Biochemist: A phenylalanine sits one residue from the end of our target, a DUF4265 domain-containing protein from Flavobacteriales, and a 71-residue minibinder is modelled against it.

The target sequence: MNKADTLKKYIETESFEELSALNSQLIFWVDWREEDDAIVEYCEKCINTGTLNAEMGYSGDELLLTIKYKDQVFTEKVMDRDPTLIFLNRVLQPDYEIRFCKGSDGSDTLAFLPLSKAEWLELENIHGKEKLDDLFEVINQDTQMFSKEWDFE

The starting binder: MTQREKALKVVEENKEYYLSLTPGEREYFAAVILNPIVYEFFERFYGGKKYTPVQFRKIKGMIEYFFKRLR

This is the structural model for those sequences.
Amino acid sequence: MNKADTLKKYIETESFEELSALNSQLIFWVDWREEDDAIVEYCEKCINTGTLNAEMGYSGDELLLTIKYKDQVFTEKVMDRDPTLIFLNRVLQPDYEIRFCKGSDGSDTLAFLPLSKAEWLELENIHGKEKLDDLFEVINQDTQMFSKEWDFE
Amino acid sequence: MTQREKALKVVEENKEYYLSLTPGEREYFAAVILNPIVYEFFERFYGGKKYTPVQFRKIKGMIEYFFKRLR
């Protein structure tokens, strides 16, 4: 079953139950307690490139995340959760794009869908770009995921 | 102040104490001391507002994350 077939029921129903039932080799879930290099490992399990991996280590007082992908090495300071997702998404361009699954918003554990650009285009052609934008938020420098405020009552 | 800024403020106020702890004491901190700190966070910054167990776990996770990143 291809990824578009697997995602169809969630996209059509928009139910959290369907989102949470998706295979961990299609989407990955992260909370604040995960180590930042584990996030990269979870992503690799979904896209299975064979070349994506990460390490964390201190350089003096700074905790650094190093991501290796296709013979390239990228390093950034670990500061917060959202920057790690933004960094990983940037490393994967233009091959893959991670989007934030908005159906997990408001939970303490958030879901992320990493697909190739061709796979995103296929889904947009099937379901419409507006529908996908409603369900899967594009990750850029301004995207709030873990830092997103919510109202308390 | 944002929720993140409030959490960092709490972490900074407890920084010297946390850094004085051994690894085993930090496990005790996370298991026992952190919950009262999070309850106080909600009272301090959001007293009079209701919050869910999900919201509690989110704030707790964020505060713990920032503690673990201290030097």
């Amino acid at each position: 079953m291809n990824k578009a077939d697997t995602l169809k029921k969630y996209i059509e129903t928009e139910s959290f139950e369907e989102l949470s039932a998706l295979n961990s080799q299609l989407i990955f879930w992260v909370d604040w307690r995960e180590e930042d290099d584990a996030i990269v490992e979870y992503c690799e399990k979904c896209i299975n490139t064979g070349t994506l991996n990460a390490e964390m280590g201190y350089s003096g007082d700074e905790l650094l995340l190093t991501i290796k992908y296709k013979d390239q090495v990228f390093t950034e300071k670990v500061m917060d959760r959202d920057p790690t997702l933004i960094f990983l998404n940037r490393v994967l361009q233009p091959d893959y794009e991670i989007r934030f699954c908005k159906g997990s918003d408001g939970s303490d554990t958030l879901a992320f869908l990493p697909l190739s650009k061709a796979e995103w285009l296929e889904l947009e052609n099937i379901h419409g770009k507006e529908k996908l934008d409603d369900l899967f938020e594009v990750i850029n420098q301004d995207t709030q995921m873990f830092s997103k405020e919510w109202d308390f009552e | 102040m944002t929720q993140r800024e409030k959490a960092l403020k709490v972490v900074e106020e407890n920084k010297e104490y946390y850094l004085s702890l051994t690894p085993g004491e930090r496990e005790y901190f996370a298991a026992v001391i952190l919950n009262p700190i999070v309850y106080e966070f909600f009272e301090r910054f959001y007293g009079g507002k209701k919050y869910t167990p999900v919201q509690f776990r989110k704030i707790k996770g964020m505060i713990e994350y920032f503690f673990k990143r201290l030097r």

How do they fit together?

Structural biologist: That phenylalanine, the target's Phe152, meets Phe42, Tyr46, Lys49 and Tyr51 of the binder. The binder's third helix runs past the target's Trp150, Trp32 and several acidic residues. Every structure and outcome here is a computer prediction, with nothing measured.

Biochemist: Taking that binder as the template, what does Gln3→Met + Phe66→Arg do?

Structural biologist: It is predicted to bind more tightly and becomes the template. In the first helix, Met3 keeps the backbone hydrogen bond to the target's Glu149 and packs against Trp150, where glutamine made a hydrogen bond. In the third, Arg66 replaces ring packing on the target's Trp32 and Asp80 with a salt bridge to Asp80. Both look chemically suitable, but the credit can't be divided.

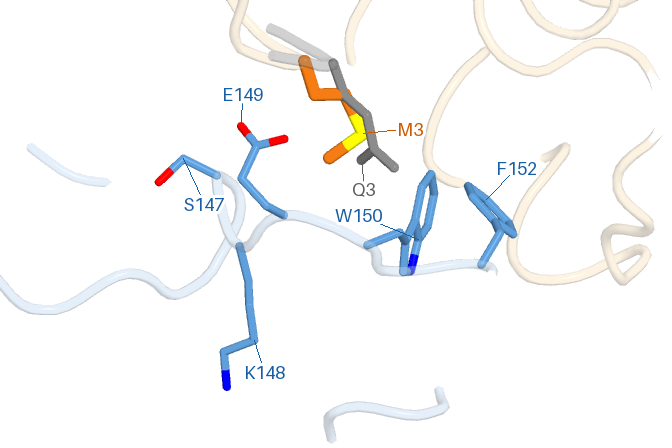
Gln3→Met near the target's Glu149, Trp150 and Phe152, with the old side chain gray, the new one orange and target residues blue. The close-ups each come from a single predicted structure, whose polar contacts are dashed; the text follows the consensus of the predictions, so the two can differ.

Biochemist: What about Met3→Asp?

Structural biologist: Computed binding goes down sharply. Aspartate loses the contacts with the target's Glu149 and only grazes Trp150. A short, negative side chain probably suits neither an aromatic surface nor an acidic neighborhood.

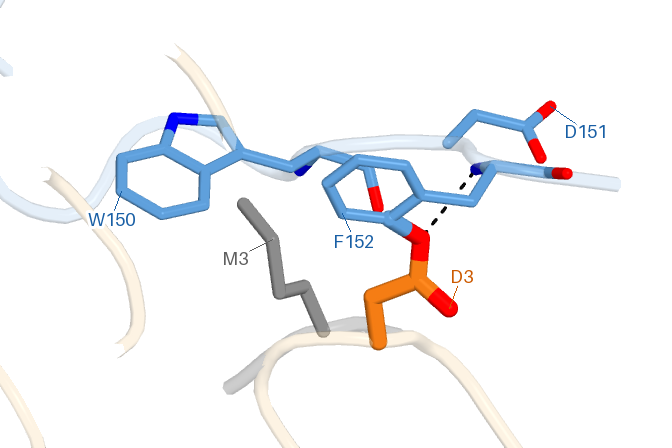
Met3→Asp near the target's Trp150, Asp151 and Phe152, with the old binder laid onto the new pose.

Biochemist: And Gln55→Arg, in the third helix?

Structural biologist: That mutant comes out far behind in the prediction. Gln55 lies against the target's Trp150 and Phe152, and with arginine the model can't settle on a pose. The longer, positive side chain may not fit beside those rings.

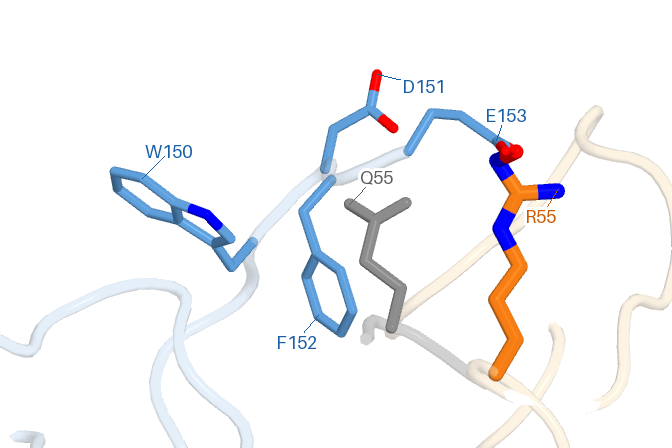
Gln55→Arg beside the target's Trp150, Asp151, Phe152 and Glu153.

Biochemist: How does Arg57→Gln + Lys58→Arg fare?

Structural biologist: Computed binding is about level, so the template stays. Gln57 gives up the salt bridge to the target's Asp108. Arg58, like lysine, reaches the target's Ser107 backbone and Trp150, and it adds Met145 and Leu110 while letting go of Asp105. A loss and a gain may cancel, or neither may matter much.

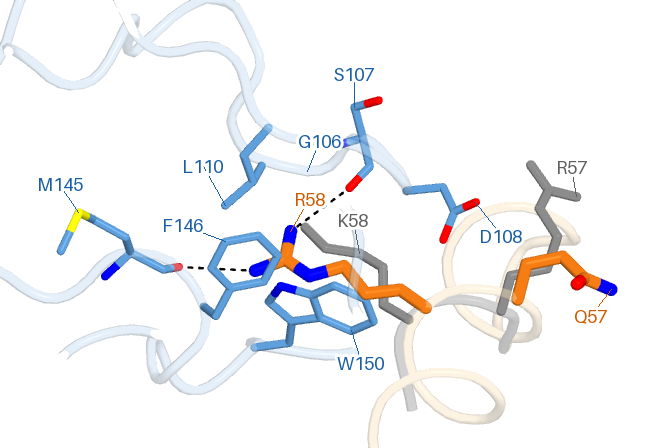
Arg57→Gln + Lys58→Arg near the target's Ser107, Asp108, Leu110, Met145 and Trp150.

Biochemist: What happens with Tyr46→Phe + Arg57→Gly?

Structural biologist: It is predicted to bind more weakly. Phe46, in the second helix, still packs on the target's Phe152, whereas Gly57 loses the Asp108 salt bridge and may loosen its helix. Either change could be responsible.

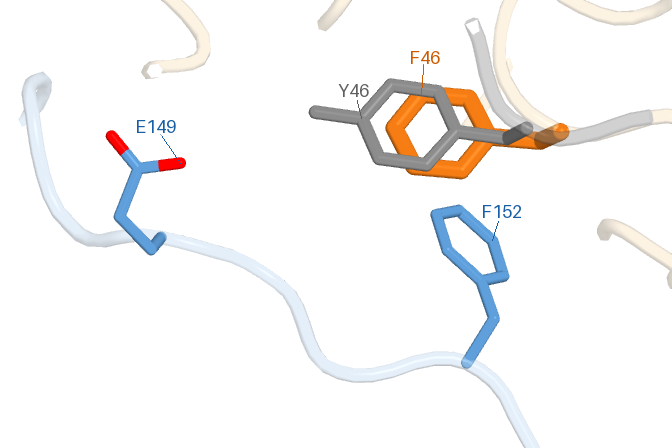
Tyr46→Phe beside the target's Glu149 and Phe152.

Biochemist: Suppose we reverse a charge, with Lys58→Asp?

Structural biologist: The mutant comes out ahead in the prediction and is the new template. Lysine hydrogen-bonded to the target's backbone at Asp105 and Ser107. Aspartate instead hydrogen-bonds to Trp32 and Trp150, while still packing on Asp108 and Trp150. A tryptophan's ring NH is a donor, so a short acceptor plausibly suits this spot despite the acidic surroundings.

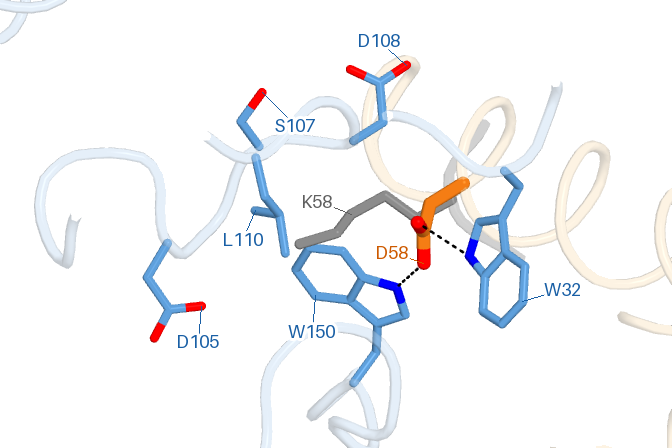
Lys58→Asp among the target's Trp32, Asp105, Ser107, Asp108 and Trp150.

Biochemist: And Met62→Arg, a turn further along?

Structural biologist: By the model, it is much less likely to bind, and no reliable pose emerges. Met62 rests on the target's Trp32. I infer that this spot favors a nonpolar side chain and has trouble accommodating a charge.

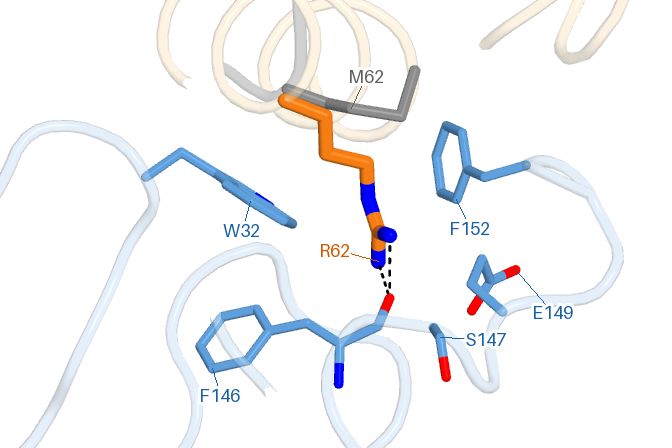
Met62→Arg near the target's Trp32, Phe146 and Phe152.

Biochemist: What does Arg57→Pro + Arg66→Lys give?

Structural biologist: It is predicted to diminish binding greatly, again without a dependable pose. The arginines made salt bridges to the target's Asp108 and Asp80, respectively. Lysine keeps the charge, while proline removes it and tends to break helices. I suspect the proline, but this pair can't establish that.

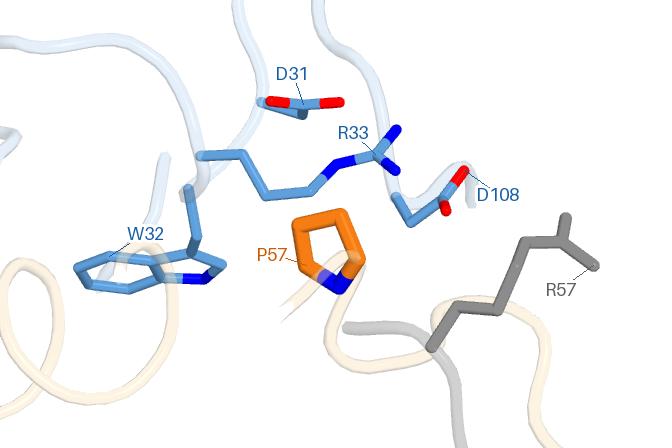
Arg57→Pro near the target's Trp32, Arg33 and Asp108, with the mutant laid onto the earlier design's pose.

Biochemist: Back at position 55, how about Gln55→Glu?

Structural biologist: The prediction hardly moves, and we keep glutamine. Glutamate has nearly the same shape and packs on the target's Trp150 and Phe152 just as before. Set beside the arginine result, this suggests that size matters here more than neutrality.

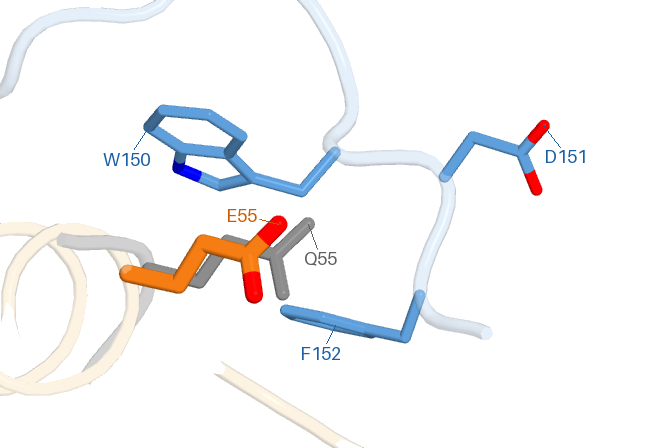
Gln55→Glu against the target's Trp150, Asp151 and Phe152.

Biochemist: What about Arg4→Lys, in the first helix?

Structural biologist: It is predicted to boost binding, so it joins the template. Both residues form a salt bridge with the target's Asp80. Elsewhere, the binder's Glu64 gains one with the target's Arg33, but the local contacts don't explain the improvement.

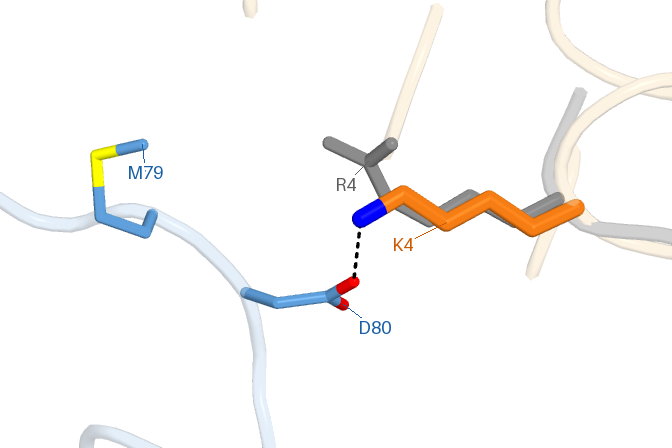
Arg4→Lys beside the target's Met79 and Asp80.

Biochemist: And the opposite swap in the third helix, Lys68→Arg?

Structural biologist: Computed binding is essentially unchanged, and lysine stays. It only brushes the target, whereas arginine hydrogen-bonds to the backbone of the target's Trp32 and Arg33 and forms a salt bridge with Glu35. It also approaches the target's Arg81, where repulsion may offset those gains.

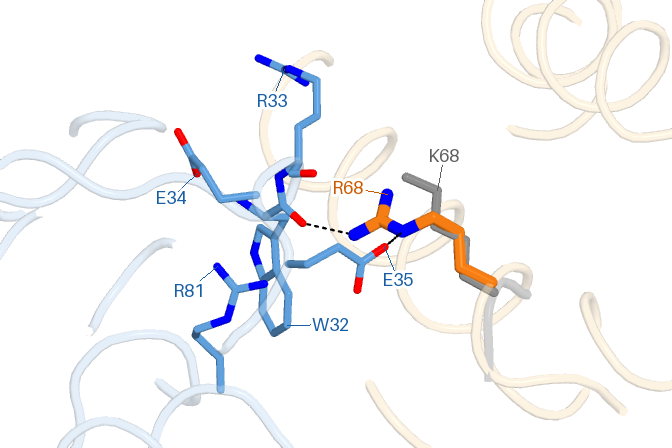
Lys68→Arg near the target's Trp32, Arg33, Glu35 and Arg81.

Biochemist: How does Tyr65→Leu do?

Structural biologist: It falls far behind in the prediction. Tyr65 packs on the target's Trp32, Asp80 and Arg81 and hydrogen-bonds to Asp36. Leucine retains only Trp32. The site seems to need the ring's reach, its hydroxyl, or both.

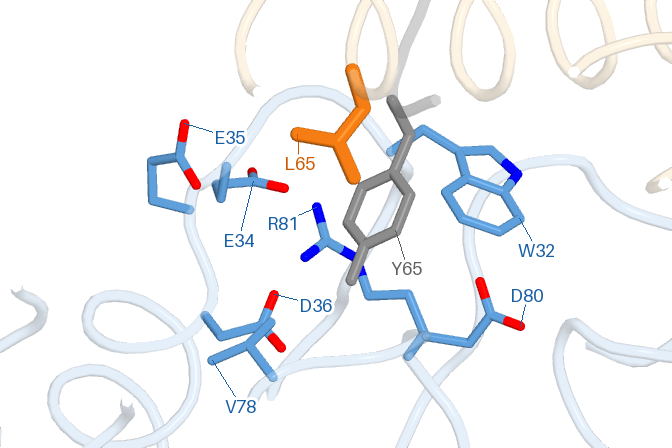
Tyr65→Leu among the target's Trp32, Asp36, Asp80 and Arg81.

Biochemist: What about Arg57→His + Asp58→Pro?

Structural biologist: Computed binding drops steeply. His57 loses the salt bridge to the target's Asp108. Pro58 still touches Asp108 and Trp150, but loses the hydrogen bonds to the tryptophans and may distort the helix. Since glutamine at 57 was tolerated in an earlier pair, I lean toward proline as the cause.

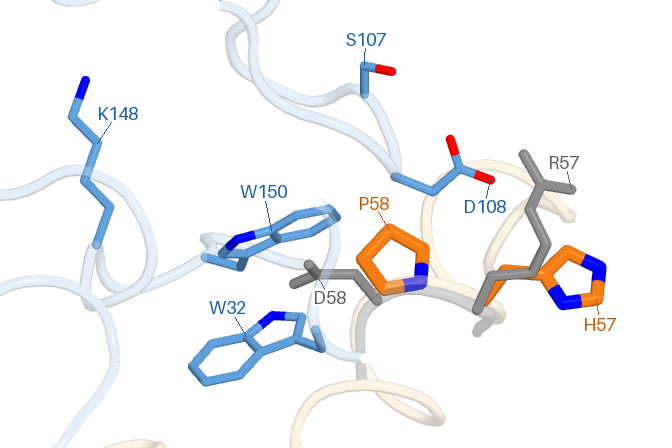
Arg57→His + Asp58→Pro near the target's Trp32, Asp108 and Trp150.

Biochemist: And Tyr46→Phe by itself?

Structural biologist: It is predicted to bind much more weakly. The ring still meets the target's Phe152, and the hydroxyl had no evident target partner, so the cause is unclear. Elsewhere, the binder's Met3 leaves Phe152 and its Arg69 leaves the target's Leu63, hinting at a shifted fit. This change may also have contributed to the earlier loss alongside Gly57.

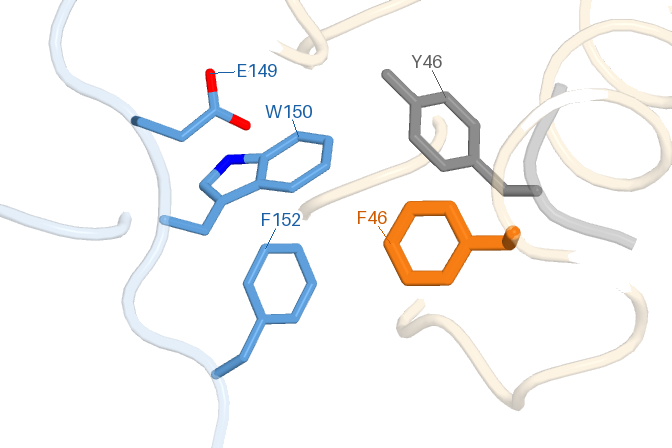
Tyr46→Phe near the target's Glu149, Trp150 and Phe152.

Biochemist: What does adding a methyl group, Gly61→Ala, do?

Structural biologist: It makes the mutant far less likely to bind, by the model. Gly61, in the third helix, just skims the target's Trp32, and alanine packs against it. But the binder's Asp58 loses its hydrogen bond to Trp32, and its Ile59 loses contact with the target's Phe152. The methyl probably wedges the helix away.

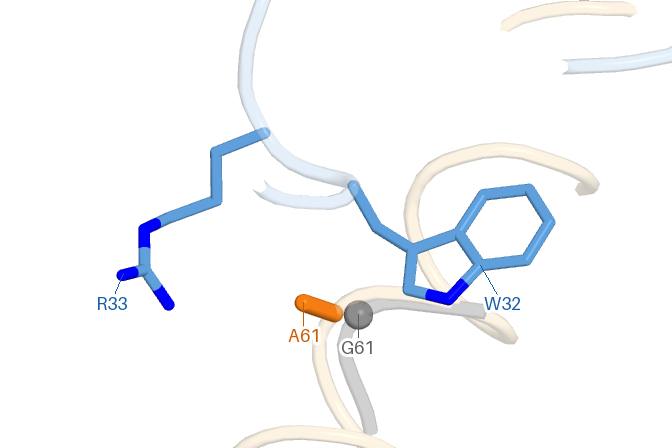
Gly61→Ala beside the target's Trp32 and Arg33.

Biochemist: And another glycine, with Gly48→Asn?

Structural biologist: It comes out about even in the prediction and isn't kept. This loop glycine only grazes the target's Glu153, and asparagine makes no lasting contact, so little seems to be at stake.

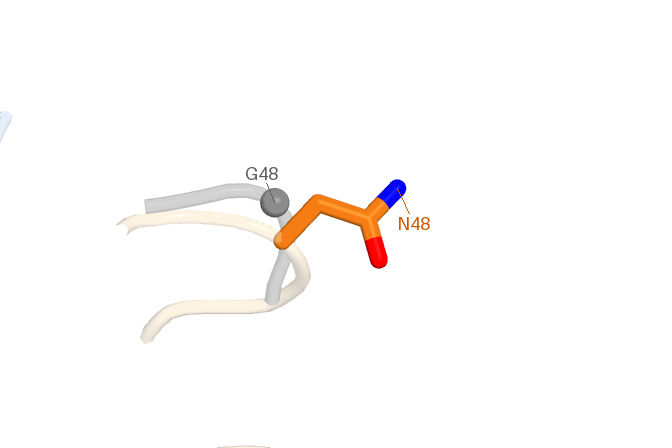
Gly48→Asn, with no target residue close enough to be drawn.

Biochemist: What happens with Glu64→Tyr?

Structural biologist: Computed binding holds steady, as does the template. Tyrosine loses the salt bridge to the target's Arg33 and finds no stable partner. That bridge appears dispensable, making it a doubtful explanation for the gain with Lys4.

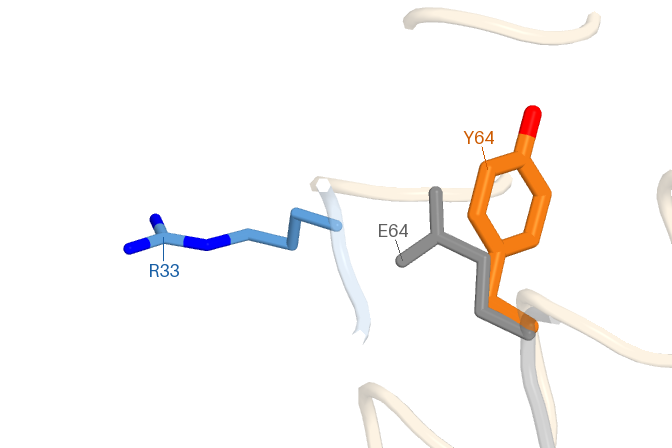
Glu64→Tyr near the target's Arg33.

Biochemist: And Phe42→Leu, in the second helix?

Structural biologist: It is predicted to bind about as well, and isn't adopted. Phe42 packs on the target's Phe152, which leucine scarcely reaches. The other binder residues around that ring presumably suffice.

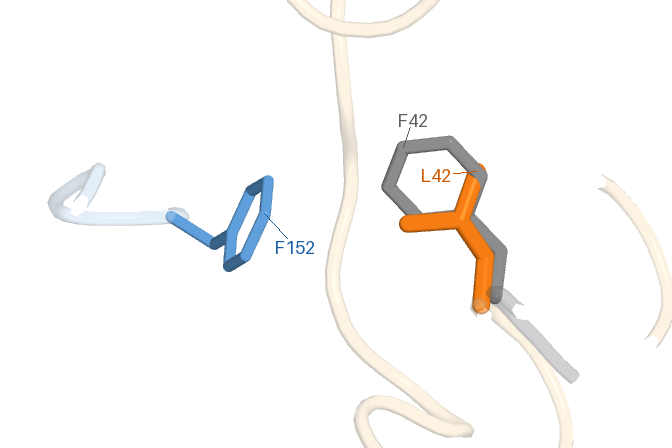
Phe42→Leu beside the target's Phe152.

Biochemist: Which design is best overall?

Structural biologist: The template carrying Gln3→Met + Arg4→Lys + Lys58→Asp + Phe66→Arg. It is predicted to bind far more tightly than the starting binder, with a confidently modelled interface.

Its sequence: MTMKEKALKVVEENKEYYLSLTPGEREYFAAVILNPIVYEFFERFYGGKKYTPVQFRDIKGMIEYRFKRLR

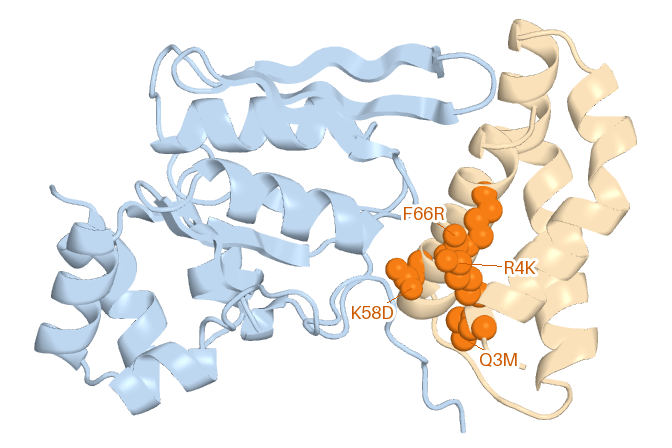
The final complex, with the target pale blue, the binder pale orange and side chains that differ from the start as orange spheres.

Biochemist: So what does this target want from a binder?

Structural biologist: The predictions favor a close fit around its Trp32, Trp150 and Phe152. On the binder, that means a short hydrogen-bond acceptor, Asp58, for the tryptophans, with nonpolar Met62 and tiny Gly61 at Trp32. Tyr65 spans from there to the target's Asp36. Around Trp150 and Phe152, they favor methionine at binder position 3, tyrosine at 46, and glutamine or glutamate at 55. Positive Lys4 and Arg66 face the target's Asp80, though Arg66 is never assessed alone.

They disfavor aspartate at 3, arginine at 55 or 62, even a methyl at 61, and replacing Tyr46 with phenylalanine or Tyr65 with leucine. Proline in the third helix is probably best avoided too. Binder positions 42, 48, 64 and 68 tolerate the changes tried, and extra contacts alone don't guarantee better predicted binding.